# Reading a nanobody interface on a TRASH domain-containing protein

A phenylalanine follows a proline and a glycine in one loop of our target, a TRASH domain-containing protein from Bacillota. Around it lie short strands, acidic side chains and a second, glycine-rich loop. The binder is a nanobody of 122 residues.

Target sequence: MKLQEVDSSTSYHSGYGAGSGEVIREEYKCPCGNGKVIYEKDDIPGFKETNIYSTCKECDEKFEFGRGTAKEKK

Starting nanobody: QVQLVESGGGSVQPGESLRLSCQASGRLSSFRTVAWYRQAPGKQRELVARINSELLILYGDSAWGRFTISRDNTRNTVYLQMTSLNVEDTAVYYCNGRMKRSPSSDIFRMYWGRGTQVTVSS

This is the structural model for those sequences.
């Protein structure tokens, strides 16, 4: 299923140690509507990571999340 | 499931030092990145420090020069050594871990501890 995007931003991280880079953040309404699904992509040397998680524990147990998407777990 | 449990918080006076520990219930080496974050009352959570599996470290602005993150995979523990503490360091400190969903994925699962309180007051 597709999720409703409710916010997005790009920020620049000034690194102390590893160096600087960009962080992209997108927020979506979770499937039950009581929380959010967060997509966060770091483009920082040594920390190039995509993180996707929910602030709703019930939805986190029921769904696997992609960028703006949710699939029921079996 | 993997759990992260912080300890070592407490009350100290300005200028003092404190060492926080975060113990993983599973293997710490499974986390690509481990970090400390903090949140003071009425403020947004902010990065304190991150350390990856190759021991590369990234500090937040507030921690630079005063705090040191380290990682001991054999003891399944992440540490935050804090020095020259001031009242602005008062916050709940959270341990965070990031683990790939699969070996070929660049998408991570994120795990959070419940936090440990640090209070700096005269």
């Amino acid at each position: 299923m597709k999720l409703q995007e409710v916010d997005s931003s790009t920020s620049y991280h000034s690194g102390y140690g590893a160096g600087s880079g960009e962080v992209i953040r997108e927020e979506y309404k979770c499937p039950c509507g009581n929380g959010k699904v967060i997509y966060e992509k770091d483009d920082i040397p040594g920390f190039k990571e995509t993180n996707i998680y929910s602030t709703c524990k019930e939805c986190d147990e029921k769904f696997e999340f992609g960028r703006g998407t949710a699939k029921e777990k079996k | 499931q993997v759990q992260l449990v912080e300890s070592g918080g407490g009350s100290v006076q300005p200028g003092e030092s404190l060492r926080l520990s975060c113990q993983a219930s599973g293997r710490l080496s499974s986390f690509r990145t481990v970090a400390w974050y903090r949140q003071a009352p009425g403020k947004q959570r902010e990065l304190v420090a991150r350390i990856n599996s190759e021991l590369l470290i990234l500090y937040g602005d507030s921690a630079w020069g005063r705090f040191t993150i380290s990682r001991d995979n054999t003891r399944n523990t992440v540490y935050l050594q804090m020095t020259s503490l001031n009242v602005e360091d008062t916050a709940v400190y959270y341990c965070n871990g990031r683990m790939k969903r699969s070996p070929s994925s660049d998408i991570f699962r994120m795990y959070w501890g419940r936090g440990t309180q640090v209070t700096v007051s005269s």

Nothing here is measured in a lab: the structures are predicted, and each effect is judged from a computed assessment of the interface. Numbering runs sequentially along each chain, without an antibody scheme. All mutations are in the binder, and each design is compared with the baseline, the best design so far. The first baseline is the starting nanobody, which cannot be placed reliably on the target.

## 1. Positions 57, 101 and 108

Is predicted binding worse or better with I to A at position 57, R to P at position 101 and F to Y at position 108? Neither; it is about the same.

These mutations shorten a CDR2 side chain, and remove a charge and add a hydroxyl in CDR3. The placement remains uncertain, so there are no dependable contacts to interpret. The baseline stays.

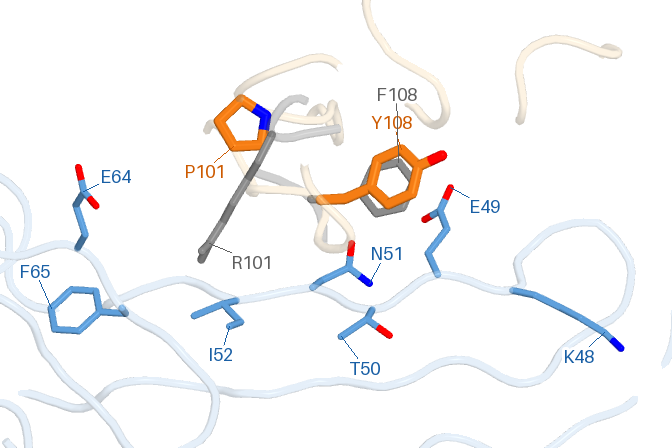
F to Y at position 108 and R to P at position 101 are shown with target residues including E49, N51 and F65, with old side chains gray, new ones orange and the target's blue. Only one of the repeated predictions is pictured each time, with dashes for its possible hydrogen bonds; a bond that most other predictions lack is treated as absent in the text.

## 2. Positions 51, 59 and 109

Might a design with I to M at position 51, Y to S at position 59 and R to G at position 109 be expected to bind more poorly? Yes, poorer binding is expected.

CDR2 loses an aromatic ring and CDR3 a positive charge. Neither design docks convincingly, so contacts cannot explain the decline. The mutations are dropped.

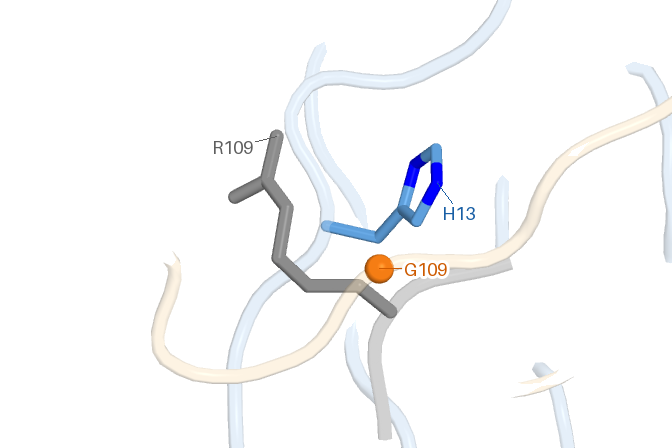
R to G at position 109 is shown with target H13, the old binder laid onto the new pose.

## 3. Position 110

Could M to P at position 110 boost the binder's predicted affinity? Yes, it likely does so by a large margin.

A credible complex appears, with this CDR3 proline resting against target Y53. Proline restricts the backbone and offers a compact nonpolar ring, so it may both shape the loop and suit the tyrosine's surface. This design becomes the baseline.

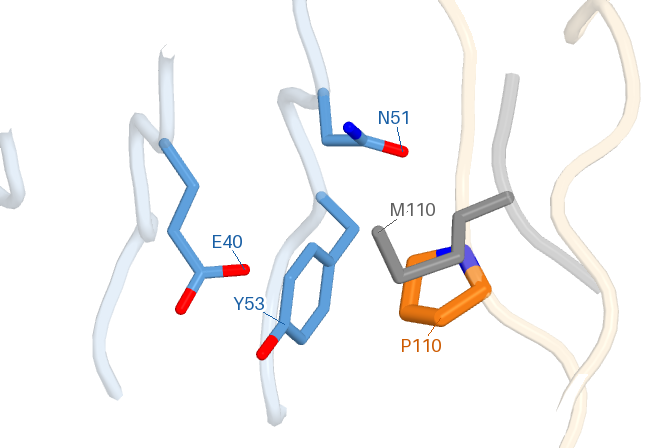
M to P at position 110 is shown with target E40, N51 and Y53.

## 4. Positions 32, 98 and 108

How would modelled binding shift with R to E at position 32, R to N at position 98 and F to Y at position 108? It would probably strengthen.

In CDR1, R32 has a salt bridge to target E49 and a hydrogen bond to the backbone of target G46. E32 gives up both and sits against E49, like charge beside like. In CDR3, N98 loses the arginine's salt bridge to target D42 and only grazes target E49 and N51. Y108 keeps the phenylalanine's contacts, including backbone hydrogen bonds to target T50 and I52.

Elsewhere, binder T33 gains a backbone hydrogen bond to target E49, and binder P110 reaches target N51. A closer fit may outweigh the lost salt bridges, but no single mutation can take the credit. All three enter the baseline.

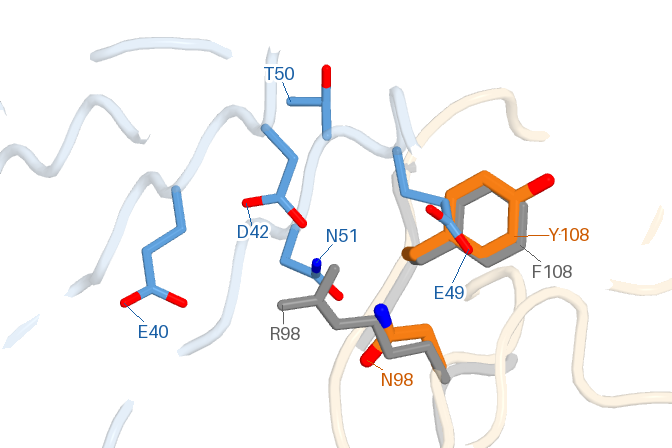
F to Y at position 108 and R to N at position 98 are shown with target D42, E49, T50 and N51.

## 5. Position 98

Is N to D at position 98 predicted to be beneficial, detrimental or neutral? Strongly detrimental.

The complex can no longer be modelled with confidence. Aspartate is about the size of asparagine, but it brings a negative charge near target E49 and cannot donate a hydrogen bond. Repulsion is a plausible cause. The baseline keeps N98.

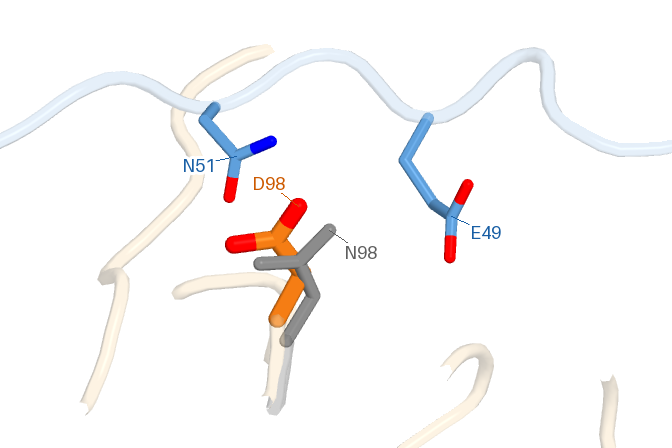
N to D at position 98 is shown with target E49 and N51, the variant laid onto the earlier pose.

## 6. Positions 98 and 110

How do N to R at position 98 and P to A at position 110 alter predicted recognition of the target? It worsens greatly.

Reliable docking is lost, along with the proline's contacts to target N51 and Y53. Binder R98 is compatible with a complex in design 3, which casts suspicion on the alanine, although this pairing cannot settle the matter. Neither mutation is kept.

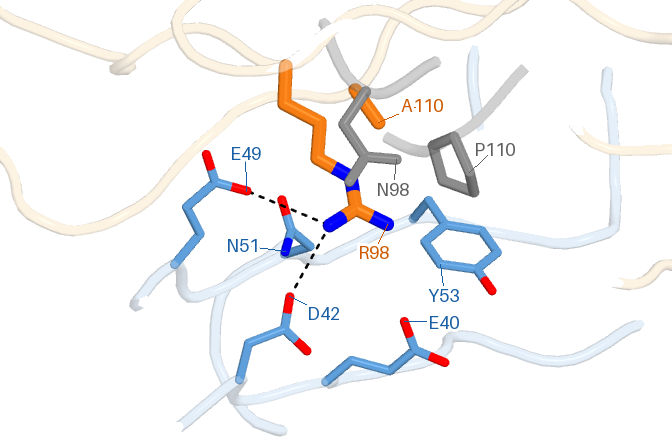
N to R at position 98 and P to A at position 110 are shown with target D42, E49, N51 and Y53.

## 7. Positions 50 and 110

Is computed binding worse or better with R to I at position 50 and P to I at position 110? Much worse.

In the baseline, R50 of CDR2 forms a salt bridge with target D42 and lies against target F47. Isoleucine can supply neither that charge nor the backbone restraint of binder P110. Either loss might explain why no trustworthy placement remains. The baseline stays.

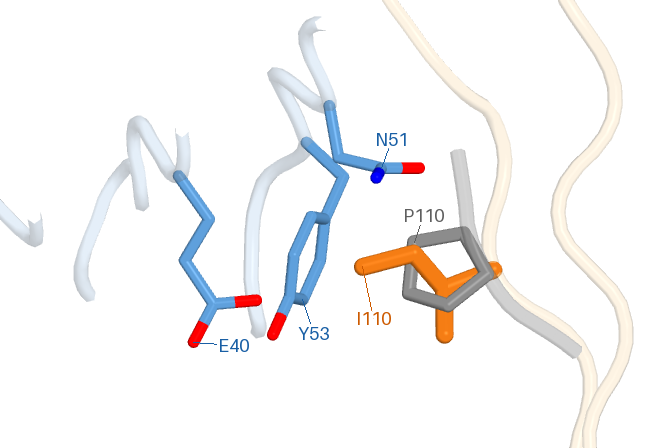
P to I at position 110 is shown with target E40, N51 and Y53, the variant laid onto the earlier pose.

## 8. Position 51

Might I to V at position 51 be expected to weaken binding? No; binding should be similar.

Both side chains only brush target F47, so trimming one carbon from this CDR2 residue probably costs little. Binder E32 also moves away from the charge of target E49, without evident benefit. The baseline keeps I51.

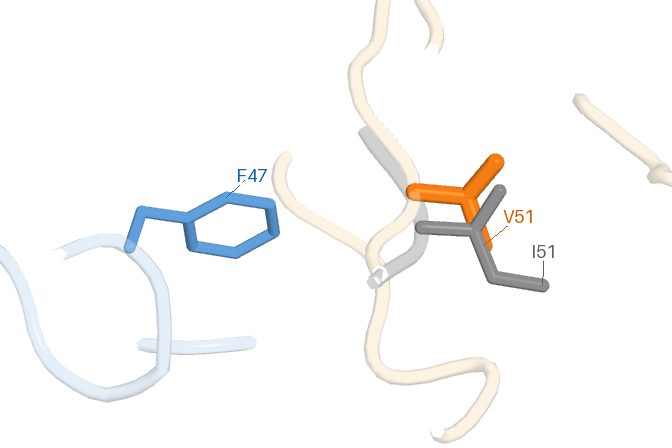
I to V at position 51 is shown with target F47.

## 9. Position 56

Could L to F at position 56 raise predicted affinity? No, it likely stays level.

The CDR2 leucine leans on target A18. Phenylalanine trades this for glancing contact with target G46 and F47, so its larger ring apparently finds no snug place to sit. The mutation is left behind.

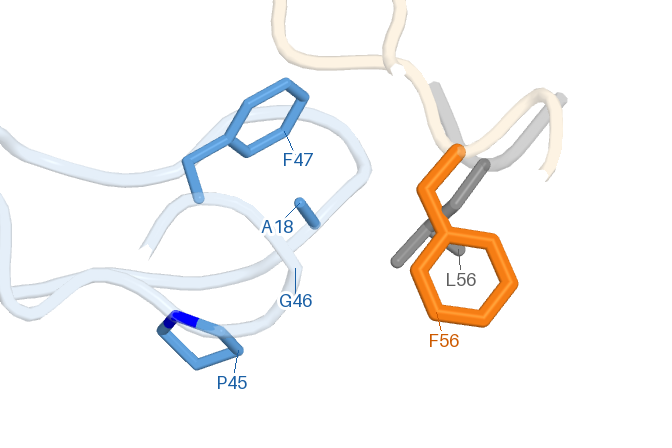
L to F at position 56 is shown with target A18, G46 and F47.

## 10. Positions 30 and 56

How would predicted binding shift with S to D at position 30 and L to I at position 56? It would probably strengthen.

Position 30, in CDR1, has no lasting target contact either way, and I56 meets target A18 just as leucine does. The close approach of like charges between binder E32 and target E49 disappears, but that also happens in design 8 without a gain. The contacts leave this improvement unexplained. Both mutations join the baseline.

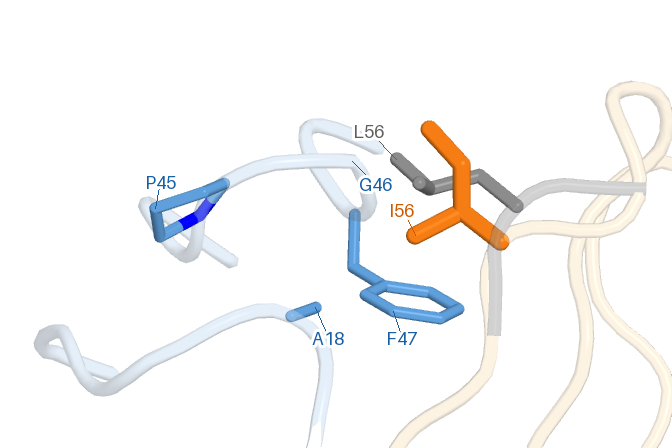
L to I at position 56 is shown with target A18, G46 and F47.

## 11. Position 110

Is P to K at position 110 expected to help, harm or make no difference? It is expected to do considerable harm.

Lysine still touches target N51 and Y53 and adds a salt bridge to target E40. However, binder T33 and R109 lose their backbone hydrogen bonds to target E49 and N51, respectively. This suggests that proline matters for holding the loop in shape, which an extra charge pair cannot replace. The baseline keeps P110.

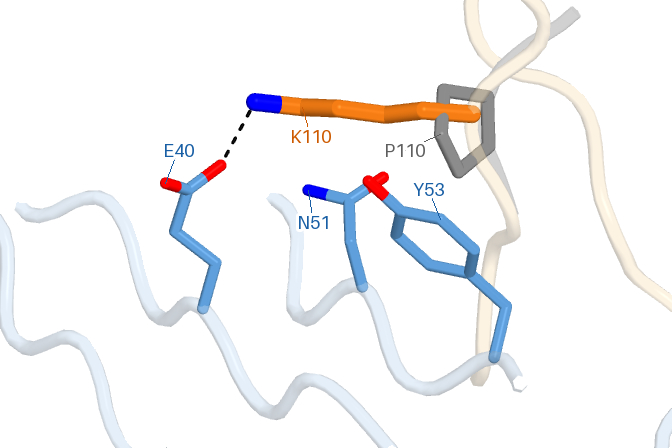
P to K at position 110 is shown with target E40, N51 and Y53.

## 12. Positions 59 and 101

How do Y to M at position 59 and R to Y at position 101 alter modelled recognition? It worsens sharply.

Binder R101 forms a salt bridge with target D60, hydrogen bonds to the backbone of target I52 and D60, and rests against target F65. Tyrosine makes no stable contact in its place. In CDR2, M59 loses the backbone hydrogen bond to target Y16, and the whole binder shifts. Two separate anchors are disturbed together, so their shares are unknown. Both mutations are dropped.

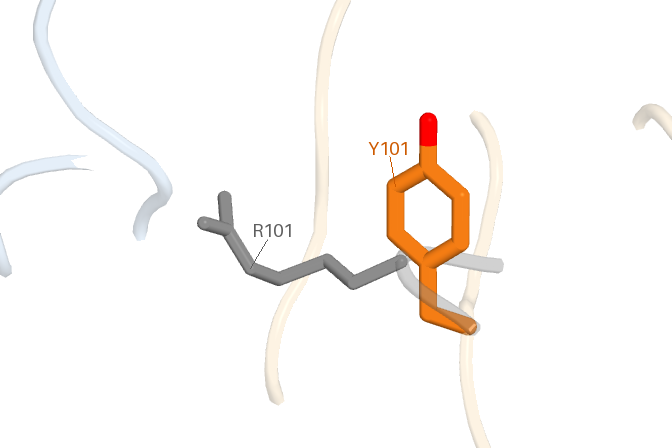
R to Y at position 101 is shown with the old binder laid onto the new pose and no target residue close enough to draw.

## 13. Positions 33 and 51

Is predicted binding worse or better with T to V at position 33 and I to L at position 51? Worse.

Valine resembles threonine in shape but lacks its hydroxyl. Binder V33 still touches target F47, yet both side-chain and backbone hydrogen bonding to target E49 are gone. Binder L51 stays at the margin of target F47, making the lost polar contacts the likelier cause. The baseline stays.

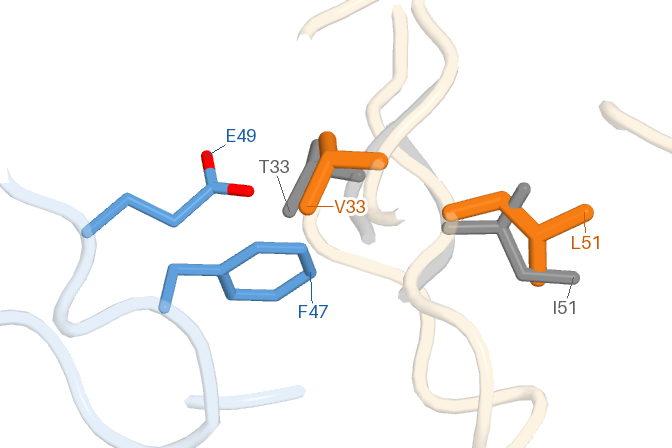
T to V at position 33 and I to L at position 51 are shown with target F47 and E49.

## 14. Positions 51, 59 and 109

Might I to V at position 51, Y to F at position 59 and R to V at position 109 be expected to weaken binding? Yes, poorer binding is expected.

Binder V51 is neutral alone in design 8, and F59 preserves the backbone bond to target Y16. Suspicion therefore falls on V109, which loses the arginine's salt bridge to target D60, backbone bond to target N51 and close contact with target Y53. Binder R101 also leaves target D60 for target E64. None of the mutations is kept.

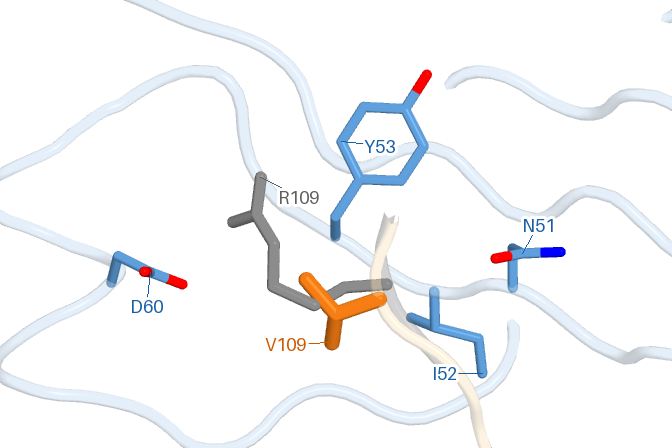
R to V at position 109 is shown with target N51, I52, Y53 and D60.

## 15. Position 98

Could N to K at position 98 boost computed affinity? No, it likely reduces it greatly.

In the current baseline, N98 hydrogen bonds to target E49. Lysine lies against target N51 instead and forms no salt bridge, while binder T33 and R109 lose backbone bonds to the target. Together with design 5, this suggests that a short, neutral amide fits here better than either charge. N98 stays.

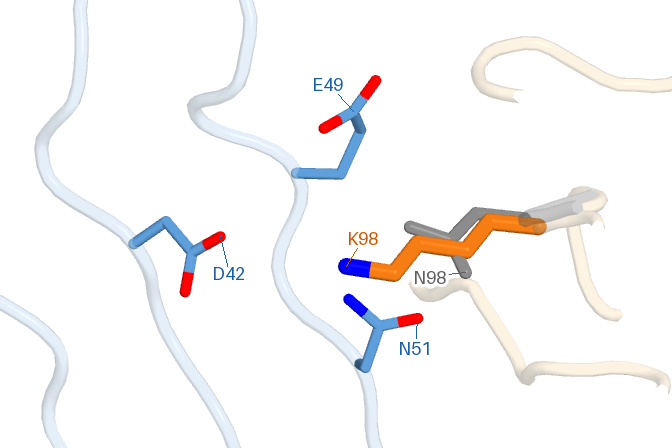
N to K at position 98 is shown with target D42, E49 and N51.

## 16. Positions 108 and 109

How would modelled binding shift with Y to F at position 108 and R to V at position 109? It would likely weaken.

Binder F108 loses contact with target N51 but keeps its backbone pairing with target T50 and I52. As in design 14, V109 only skims the strand, and both binder R109 and R101 lose their salt bridges to target D60. The repeat points toward the valine, though it is never tested alone. The baseline stays.

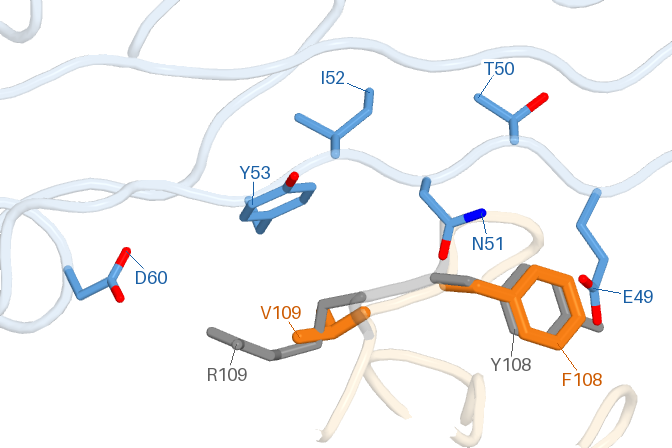
Y to F at position 108 and R to V at position 109 are shown with target residues including N51, Y53 and D60.

## 17. Positions 57 and 59

Are I to A at position 57 and Y to G at position 59 predicted to be beneficial, detrimental or neutral? Strongly detrimental.

Binder A57 loses the backbone hydrogen bond to target A18. G59 keeps its bond to target Y16, but framework residue D61 slips off that ring. Isoleucine and tyrosine favor an extended backbone, so their smaller replacements may loosen this stretch of CDR2. Neither is kept.

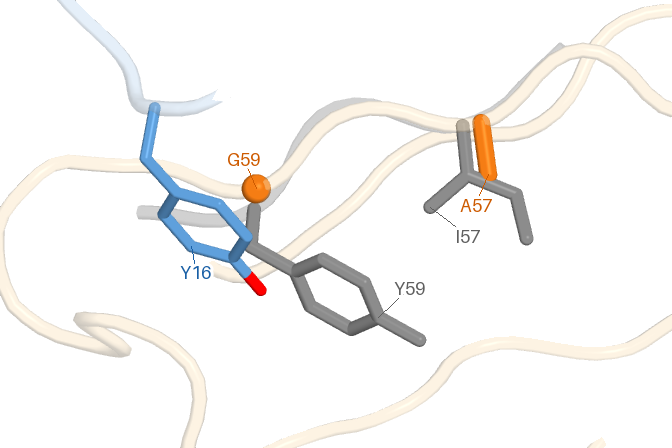
I to A at position 57 and Y to G at position 59 are shown with target Y16.

## What this target wants

The best design overall is design 10, which carries the mutations from designs 3 and 4 as well as its own. It has a confidently modelled interface and is predicted to bind far better than the start.

Final nanobody: QVQLVESGGGSVQPGESLRLSCQASGRLSDFETVAWYRQAPGKQRELVARINSELIILYGDSAWGRFTISRDNTRNTVYLQMTSLNVEDTAVYYCNGNMKRSPSSDIYRPYWGRGTQVTVSS

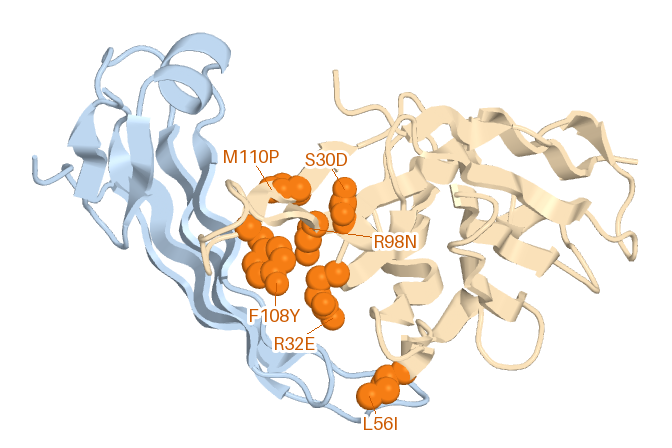
The whole final complex is shown with the target pale blue, the binder pale orange and side chains that differ from the start as orange spheres.

The predictions favor a CDR3 that runs along the target strand from T50 to Y53. Binder Y108 and R109 supply backbone hydrogen bonds, proline at position 110 sits against target Y53, and arginines at positions 101 and 109 reach target D60.

In the middle of the site, the predictions favor small, neutral hydrogen-bonding side chains, binder T33 and N98, facing target E49. Binder R50 pairs with target D42 and joins binder T33, N52 and L58 around target F47.

Along the target's glycine-rich loop, the models favor backbone pairing from binder I57 and Y59, with framework D61 and W64 against target Y16. Binder positions 51 and 56 tolerate the hydrophobic swaps tested singly.

The predictions argue against replacing binder P110, putting aspartate or lysine at position 98, removing the hydroxyl at position 33 or the arginines facing target D60, and shrinking positions 57 and 59 together. Only the warnings about positions 98 and 110 rest on single mutations. A new salt bridge is not expected to help when it comes at the cost of backbone hydrogen bonds.